Target sequence: MTTNPSTTNSSNQPVSEVRDGAIKIAIFRNEPKQEGDRPRYSGKLTRSYRDASGDWHDTEYLSGTEFLRAARLMEKAYDAEIEQRAADKDAGPEPSV

Starting binder sequence: MSEEEDERFGEALSKLSPRLGRIFNSLPPKNRNGMALAIQVVVFLRNGVSPEKLRKMADKMPPKNGAEFRKFVKLAEEEQ

Computed backbone of the complex, before any changes:
Amino acid sequence: MTTNPSTTNSSNQPVSEVRDGAIKIAIFRNEPKQEGDRPRYSGKLTRSYRDASGDWHDTEYLSGTEFLRAARLMEKAYDAEIEQRAADKDAGPEPSV
Amino acid sequence: MSEEEDERFGEALSKLSPRLGRIFNSLPPKNRNGMALAIQVVVFLRNGVSPEKLRKMADKMPPKNGAEFRKFVKLAEEEQ
């Protein structure tokens, strides 16, 4: 067991992103733990906002229409996942970027 | 929804897509109920369920959830 596992994705960079204005889902790819397994994908849903000092921040808290936009983004993330699976199958074991 | 209902929704979502389940389960707990309701509204509308029928479904929910579900239906109509 490593002394610093990447279970929180702190060392990963996203492989793609879907966005609706200030709301985004960043998609991460995790290497399979066992040889022969497929890579696993996860995502993080956030909303950007600007504080009183003018600095940008991300938050996981949503309200109002932000929930609807986020729900639609989750549908887009699912569609992209399905297309990625199809592309990986056609391209074989080494998918293109 | 109660915390138990939110967990059941997250489990069902994870069976459809582990990626979507991870996104949902990473949400702050107080946002999960609203997110689950919004997902249901979006999915039903995409599958052709009318806003009128969705409002009738809301009548069968616990009052707090029904009110929030109806709010999402109205907001979705306004974005059309």

The target was a Planctomycetota protein containing a transcriptional coactivator p15 (PC4) C-terminal domain, and the binder was an 80-residue helical miniprotein. All structures and binding effects described here were computed, and none was measured.

The site ran along a target helix, from T65 to R85, and onto the neighbouring strands and the loop around Y61. Target F67, L68, A71, M74 and Y78 offered a largely nonpolar surface, bordered by the charged R72, E75, D79 and E81. In the starting design, which was the first lead, binder helix 2 lay between the target's strands and helix, while binder helix 3 covered target F67, A71 and M74. Binder R46 formed salt bridges with target E75 and D79, and binder E79 formed one with target R72. Every mutation below is in the binder.

The first step made the L13I/F72Y variant, for which predicted binding to the target deteriorated. Binder F72, in helix 5, had rested against target F67 and L68, while L13 in helix 1 only grazed target M74. The variant could not be placed reliably on the target, so its contacts were unknown. Tyrosine's hydroxyl may have been costly to bury in that nonpolar patch.

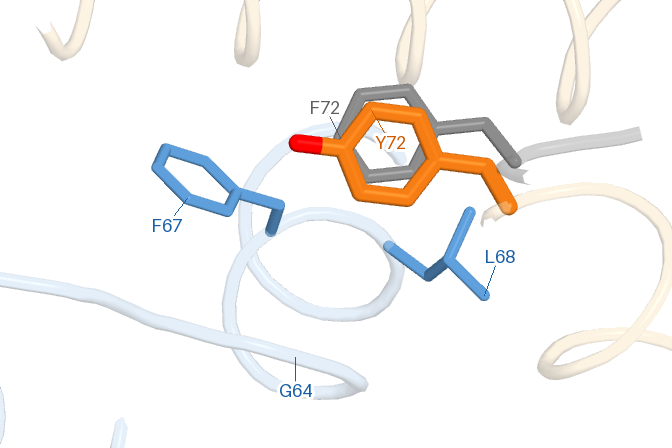
F72Y near target G64, F67 and L68, with the old side chain gray, the new one orange and target residues blue. These views use one predicted model apiece and draw its polar contacts as dashes; the text goes by what most predictions agree on, which may be fewer bonds.

Modelling S26E/P28E/V42Q suggested poorer binding than the current lead. Binder P28 had lain against target E60 and Y61, S26 had brushed target G43 and E60, and V42 had met target A71 and R72. No dependable complex emerged. Two new acids near target E60 could have been repelled, and glutamine put a polar group where a compact nonpolar one had fitted.

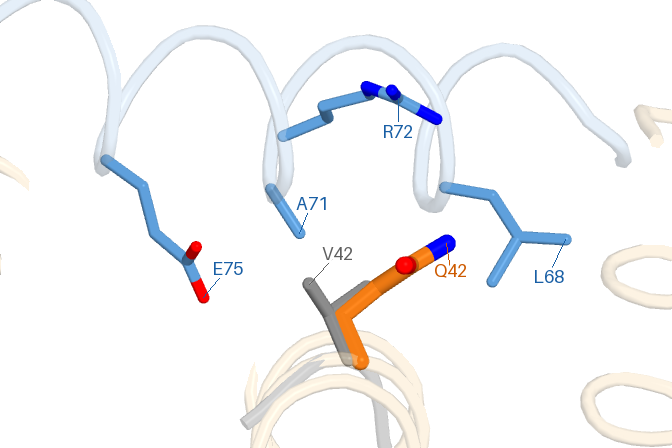
V42Q with target L68, A71, R72 and E75.

In silico, L16N/G34A left affinity about the same, and the lead was retained. Binder L16, in helix 1, had leaned on target Y78. Asparagine kept no stable contact, and binder L20 lost Y78 too. In helix 3, alanine reached target F67 more fully than glycine had. The gain and the losses may have cancelled, or none mattered much.

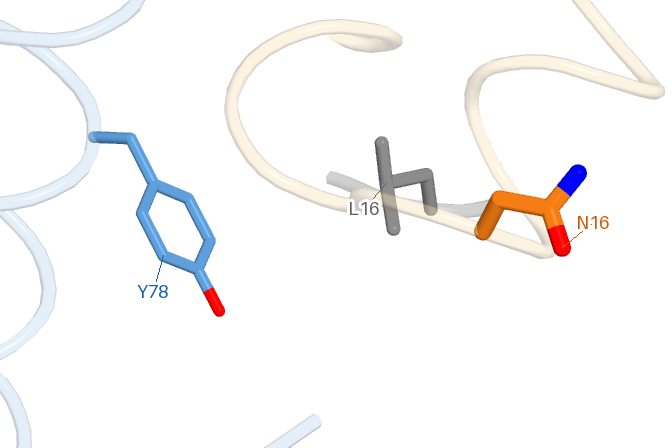
L16N beside target Y78.

For the M35P/L75F variant, predicted binding deteriorated sharply. Binder M35 had been central to helix 3, spanning target F67, A70, A71 and M74, and L75 in helix 5 had touched target T65. The variant's position was uncertain. Proline removes methionine's reach and tends to break a helix, making it a natural suspect, though the bulkier phenylalanine may have contributed.

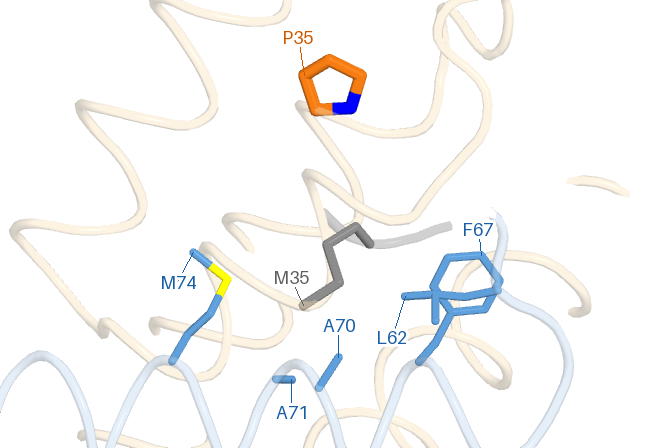
M35P overlaid on the earlier design's pose, with target L62, F67, A70, A71 and M74.

Modelling P18M/A38V/R46M pointed to much poorer binding. Binder R46 had paired with target E75 and D79, A38 had sat against target F67, and P18 had been at the fringe, near target R85. With no trustworthy structure to inspect, the likely explanations were that methionine could not replace the salt bridges and that valine crowded a space suited to alanine.

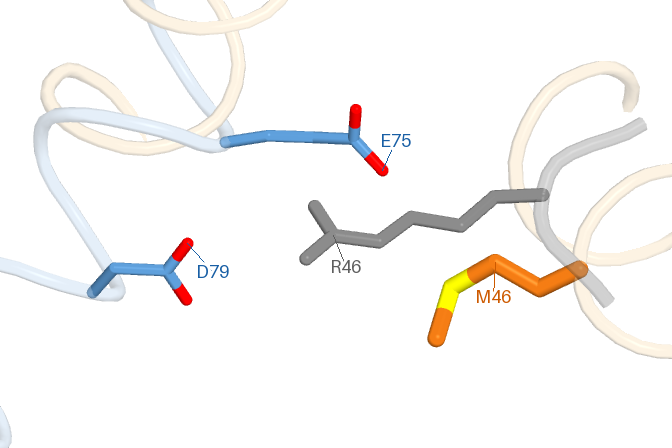
R46M overlaid on the earlier design's pose, with target E75 and D79.

A38M/R46Y was computed to lower affinity greatly, and it too yielded no reliable complex. Binder position 38, facing target F67, was again enlarged, while position 46 again lost the charge that complemented target E75 and D79. Different side chains gave a similar result, but because both positions changed each time, their effects could not be separated.

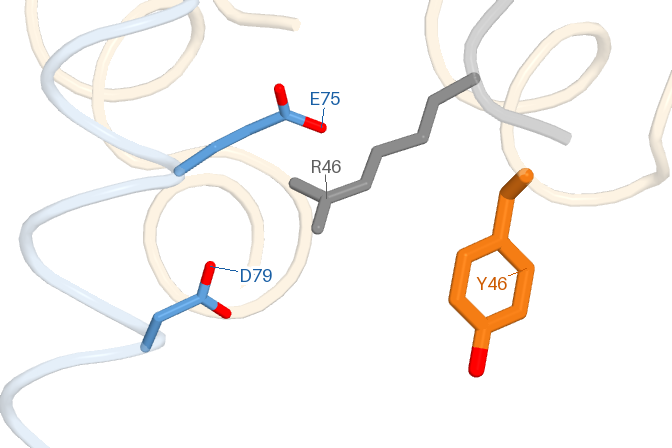
R46Y overlaid on the earlier design's pose, with target E75 and D79.

With L20Y/L75Y, binding was expected to weaken. Binder L20, in helix 2, had nestled against target M74 and Y78, and L75 had met target T65. The model could not settle on an arrangement for the variant. Broad, rigid rings may have fitted these spaces poorly, and this was the second aromatic at binder position 75 to accompany a predicted loss.

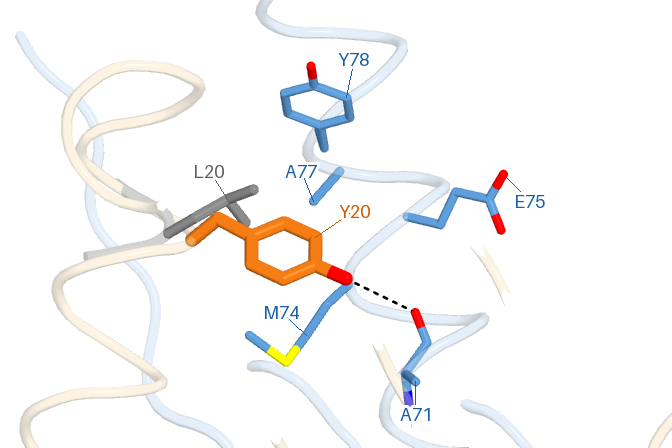
L20Y with target A71, M74, E75, A77 and Y78.

The calculation for L20E/I23V suggested far poorer binding. Binder L20 and I23 had both covered target M74, with L20 also reaching target Y78 and I23 target G43. The new contacts could not be established. Valine would have offered less nonpolar surface, and glutamate would have brought negative charge toward a stretch of target helix that was already acidic.

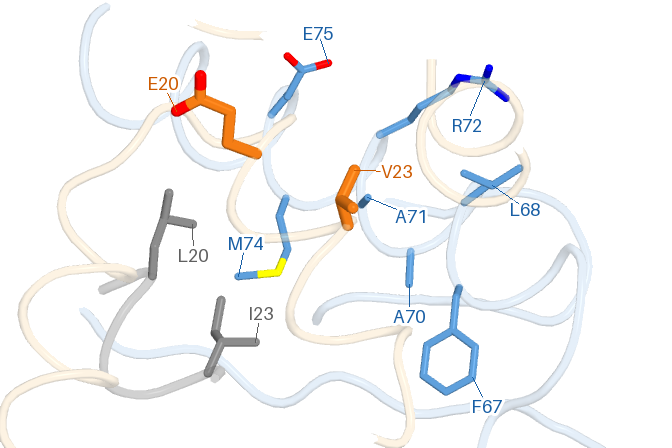
L20E/I23V overlaid on the earlier design's pose, with target residues including F67, A71, M74 and E75.

In silico, P18E/L20A/R46G lowered affinity and left the binder's placement unresolved. Binder P18 had been marginal to the interface, but alanine at 20 was probably too short to cover target M74 and Y78. Glycine at 46 could form no salt bridge with target E75 or D79, and might also have loosened helix 3.

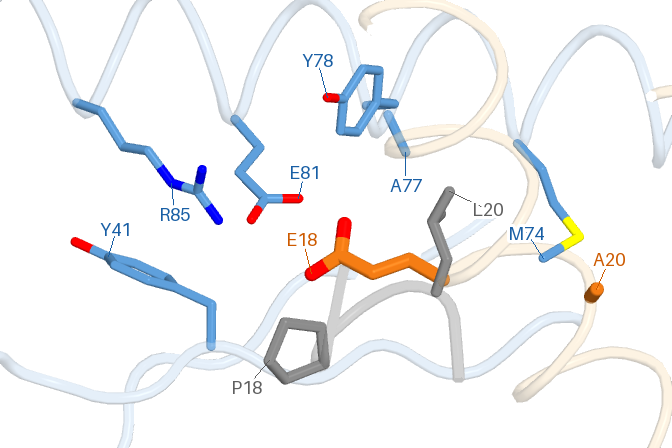
P18E/L20A overlaid on the earlier design's pose, with target residues including M74, Y78, E81 and R85.

For the L16Y/R46E variant, modelled binding declined. Binder L16 had contacted target Y78, and R46 had engaged target E75 and D79. No convincing complex was obtained. Reversing the charge at 46 would turn attraction into repulsion, which seemed the simpler explanation, although the tyrosine was not tested alone.

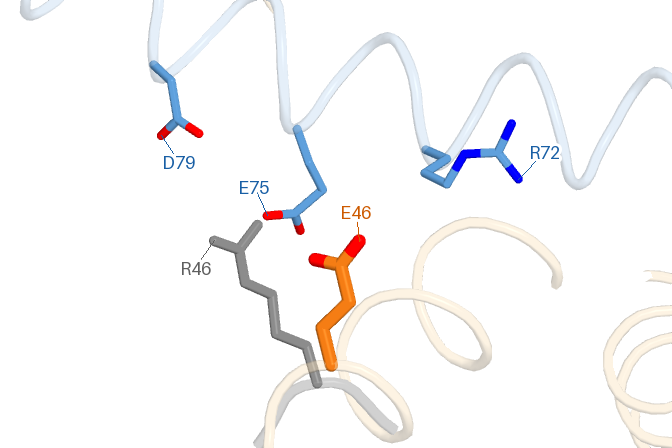
R46E with target R72, E75 and D79.

Evaluating G34A/M35I/R46G gave a predicted drop in binding, again without a dependable structure. G34A, next to target F67, had already appeared in a neutral variant, so suspicion fell on its companions. Branched isoleucine might not have followed binder M35 across target F67, A70, A71 and M74, and glycine once more removed the charge facing target E75 and D79.

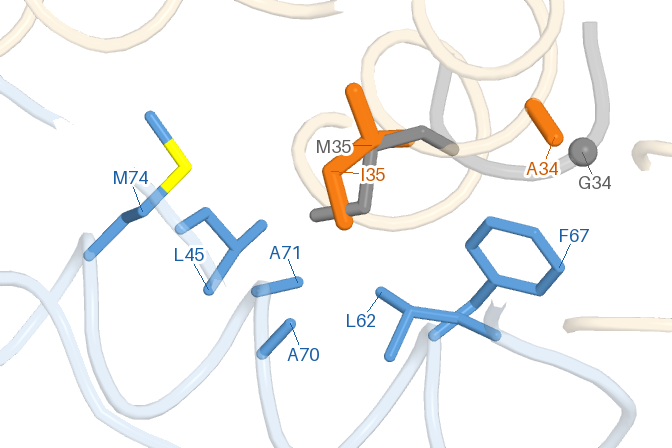
G34A/M35I with target L45, L62, F67, A70, A71 and M74.

R19L/L75V was predicted to raise affinity greatly, and it became the current lead. At the start of binder helix 2, leucine kept arginine's contacts with target I27, Y41, S42 and E81 and added target A77. Arginine had formed no salt bridge there, so a nonpolar side chain plausibly suited the partly hydrophobic pocket better. Valine at 75 retained target T65 and gained target L68. Together with the earlier aromatic variants, this hinted that a compact residue let helix 5 seat better. Either mutation could have supplied most of the gain.

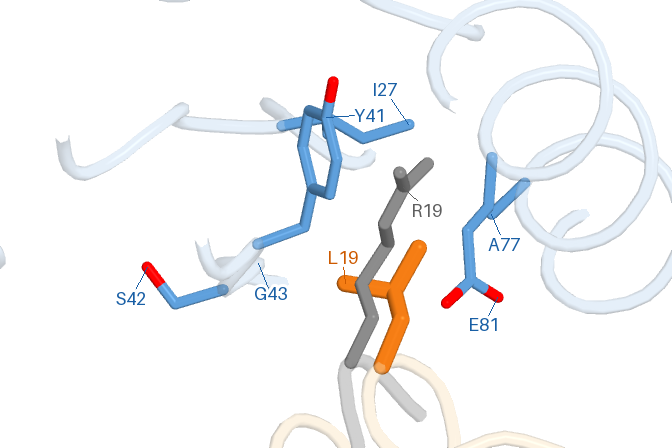
R19L with target I27, Y41, S42, G43, A77 and E81.

For L19S/K30E, predicted binding fell below that of the new lead. Serine at binder position 19 hydrogen-bonded to target E81 and to the backbone of target Y41 and S42, but gave up leucine's contacts with target I27 and A77. Binder R22 lost its hydrogen bond to the target Y41 backbone, while I23 gained target K44. Binder K30 had held no stable contact in this lead, and glutamate only skimmed target Y61. The new hydrogen bonds apparently did not repay the lost nonpolar packing.

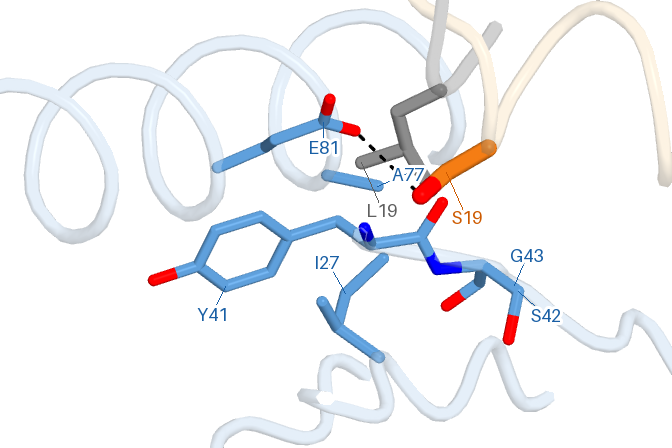
L19S with target I27, Y41, S42, G43, A77 and E81.

Modelling L13T/S17T indicated much poorer binding. Threonine at binder loop position 17 preserved serine's contact with target Y78 and its hydrogen bond to target E81, and threonine at 13 lost only a glancing contact with target M74. These changes did not explain so large a drop. Replacing L13 may have disturbed the binder's own packing.

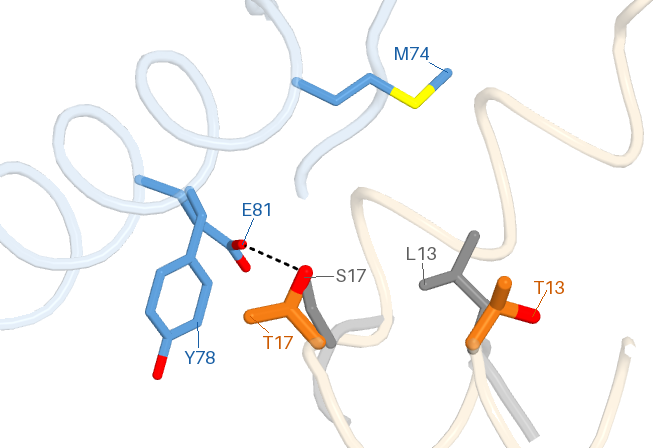
L13T/S17T with target M74, Y78 and E81.

In silico, K30N/N31D reduced affinity severely. Binder K30 had made no lasting contact, whereas N31 had fitted against target Y61 and F67 and hydrogen-bonded to the backbone of target L62. The variant could not be positioned with confidence. Aspartate has asparagine's shape but lacks its hydrogen-bond donor, and it would also have put a negative charge near target E60.

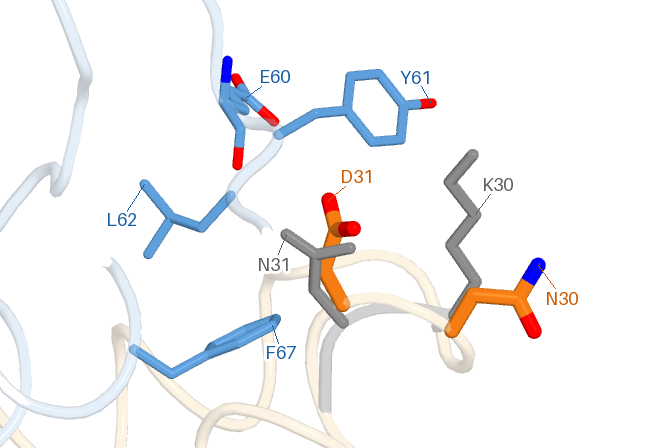
K30N/N31D overlaid on the earlier design's pose, with target E60, Y61, L62 and F67.

For the I23M/F72L/E79K variant, binding was expected to worsen. In this lead, binder I23 touched target I25, G43, L45 and M74, and methionine kept all but L45. Leucine at binder position 72 held target L68 but lost the aromatic contact with F67. Lysine at 79 abolished the salt bridge to target R72 and found no other partner. Each mutation gave something up, so the loss may have been shared.

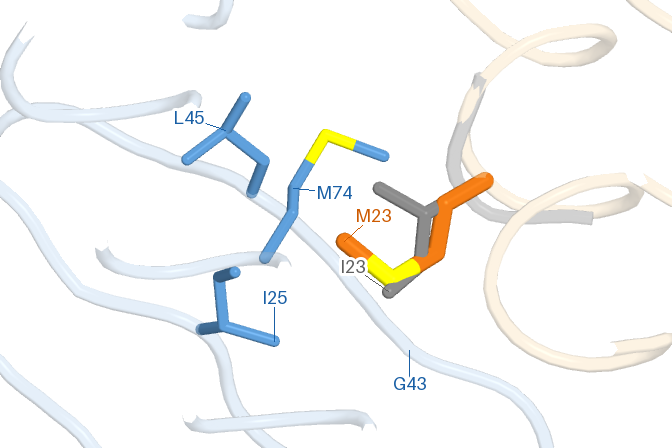
I23M with target I25, G43, L45 and M74.

Modelling L16R/G34S suggested better binding, and both mutations were carried into the current lead. Arginine at binder position 16 only brushed target Y78, as leucine had in the preceding lead. Serine at 34 made fuller contact with target F67 than glycine, and binder R22 gained contact with target R40. Filling the gap beside F67 may have helped, but alanine had done so in a neutral variant, so the contacts gave only a partial explanation.

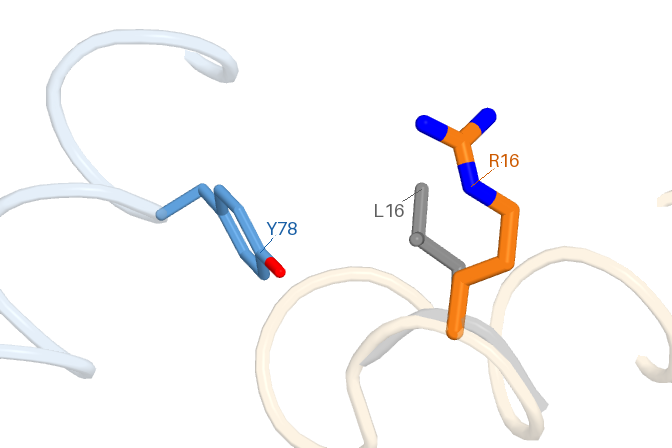
L16R beside target Y78.

S17Y/L20E/P28A was computed to lower affinity. Tyrosine at binder position 17 stayed against target Y78 but lost the hydrogen bond to target E81. Glutamate at 20 still covered target M74 and Y78, yet brought its charge close to that of E81. Alanine at 28 lost proline's hold on target E60 and Y61. Binder L19 also slipped from target Y41, and I23 from target L45, suggesting that helix 2 sat less snugly.

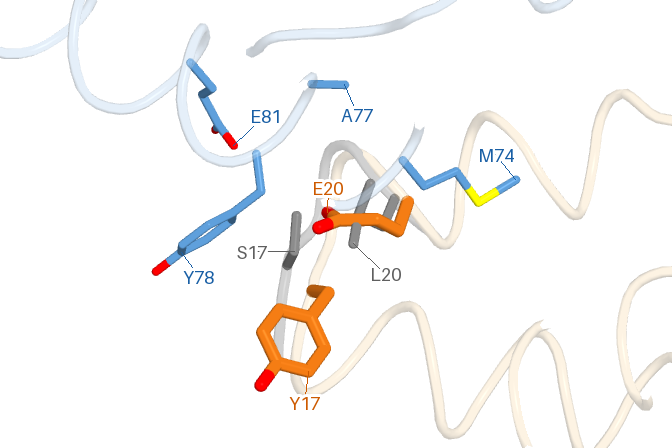
S17Y/L20E with target M74, A77, Y78 and E81.

For the L20R/K30E/I39L variant, predicted binding improved, and it replaced the current lead. Arginine at binder position 20 kept the contacts with target M74 and Y78 and added a salt bridge to target E75. Its long aliphatic stem could apparently stand in for leucine while its tip offered the complementary charge that glutamate, alanine and tyrosine lacked. Leucine at 39 retained target A71 and M74 and also reached E75. Glutamate at 30 weakened the contact lysine had made with target Y61 in the preceding lead. Elsewhere, binder L19 gained a backbone hydrogen bond to target E81, and V42 gained target L68. The salt bridge was a plausible source of the gain, but it was not isolated.

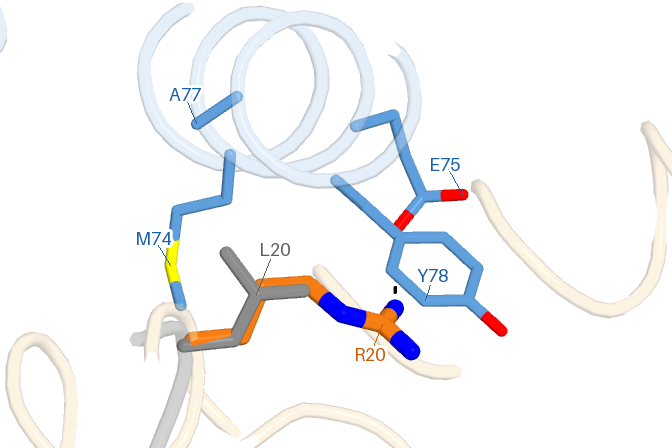
L20R with target M74, E75, A77 and Y78.

That variant, carrying L16R/R19L/L20R/K30E/G34S/I39L/L75V, was the best design overall. It was predicted to bind far better than the starting design, with a confidently modelled interface.

Final binder sequence: MSEEEDERFGEALSKRSPLRGRIFNSLPPENRNSMALALQVVVFLRNGVSPEKLRKMADKMPPKNGAEFRKFVKVAEEEQ

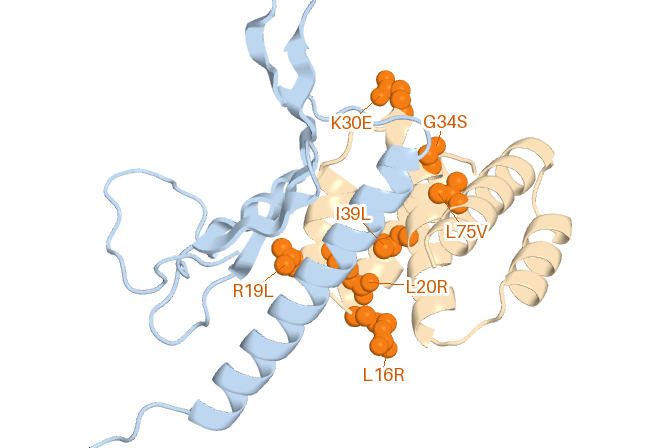
The whole final complex, with the target pale blue, the binder pale orange and side chains that differ from the start shown as orange spheres.

Since mutations always came in groups, preferences at single positions remained inferences. The predictions favored nonpolar coverage of target F67, L68, A71 and M74, supplied by binder I23, M35, L39, V42 and an aromatic F72. They favored leucine at binder position 19, against target Y41 and A77, and proline at 28, against target Y61. Small side chains suited binder positions 34 and 38 beside target F67, and a compact valine suited 75 beside target T65 and L68.

Around that core, the predictions favored complementary charge: arginines at binder positions 20 and 46 for target E75, with R46 also reaching target D79, and glutamate at binder position 79 for target R72. Binder S17 and N31 provided hydrogen bonds to target E81 and the backbone of the target's Y61 loop. Binder positions 16 and 30 appeared peripheral and more tolerant. The changes to avoid, by these predictions, were acids at binder positions 20, 31 or 46, any other loss of R46, proline at 35, bulk at 38, aromatics at 75, and trading the leucine at 19 for a small polar residue.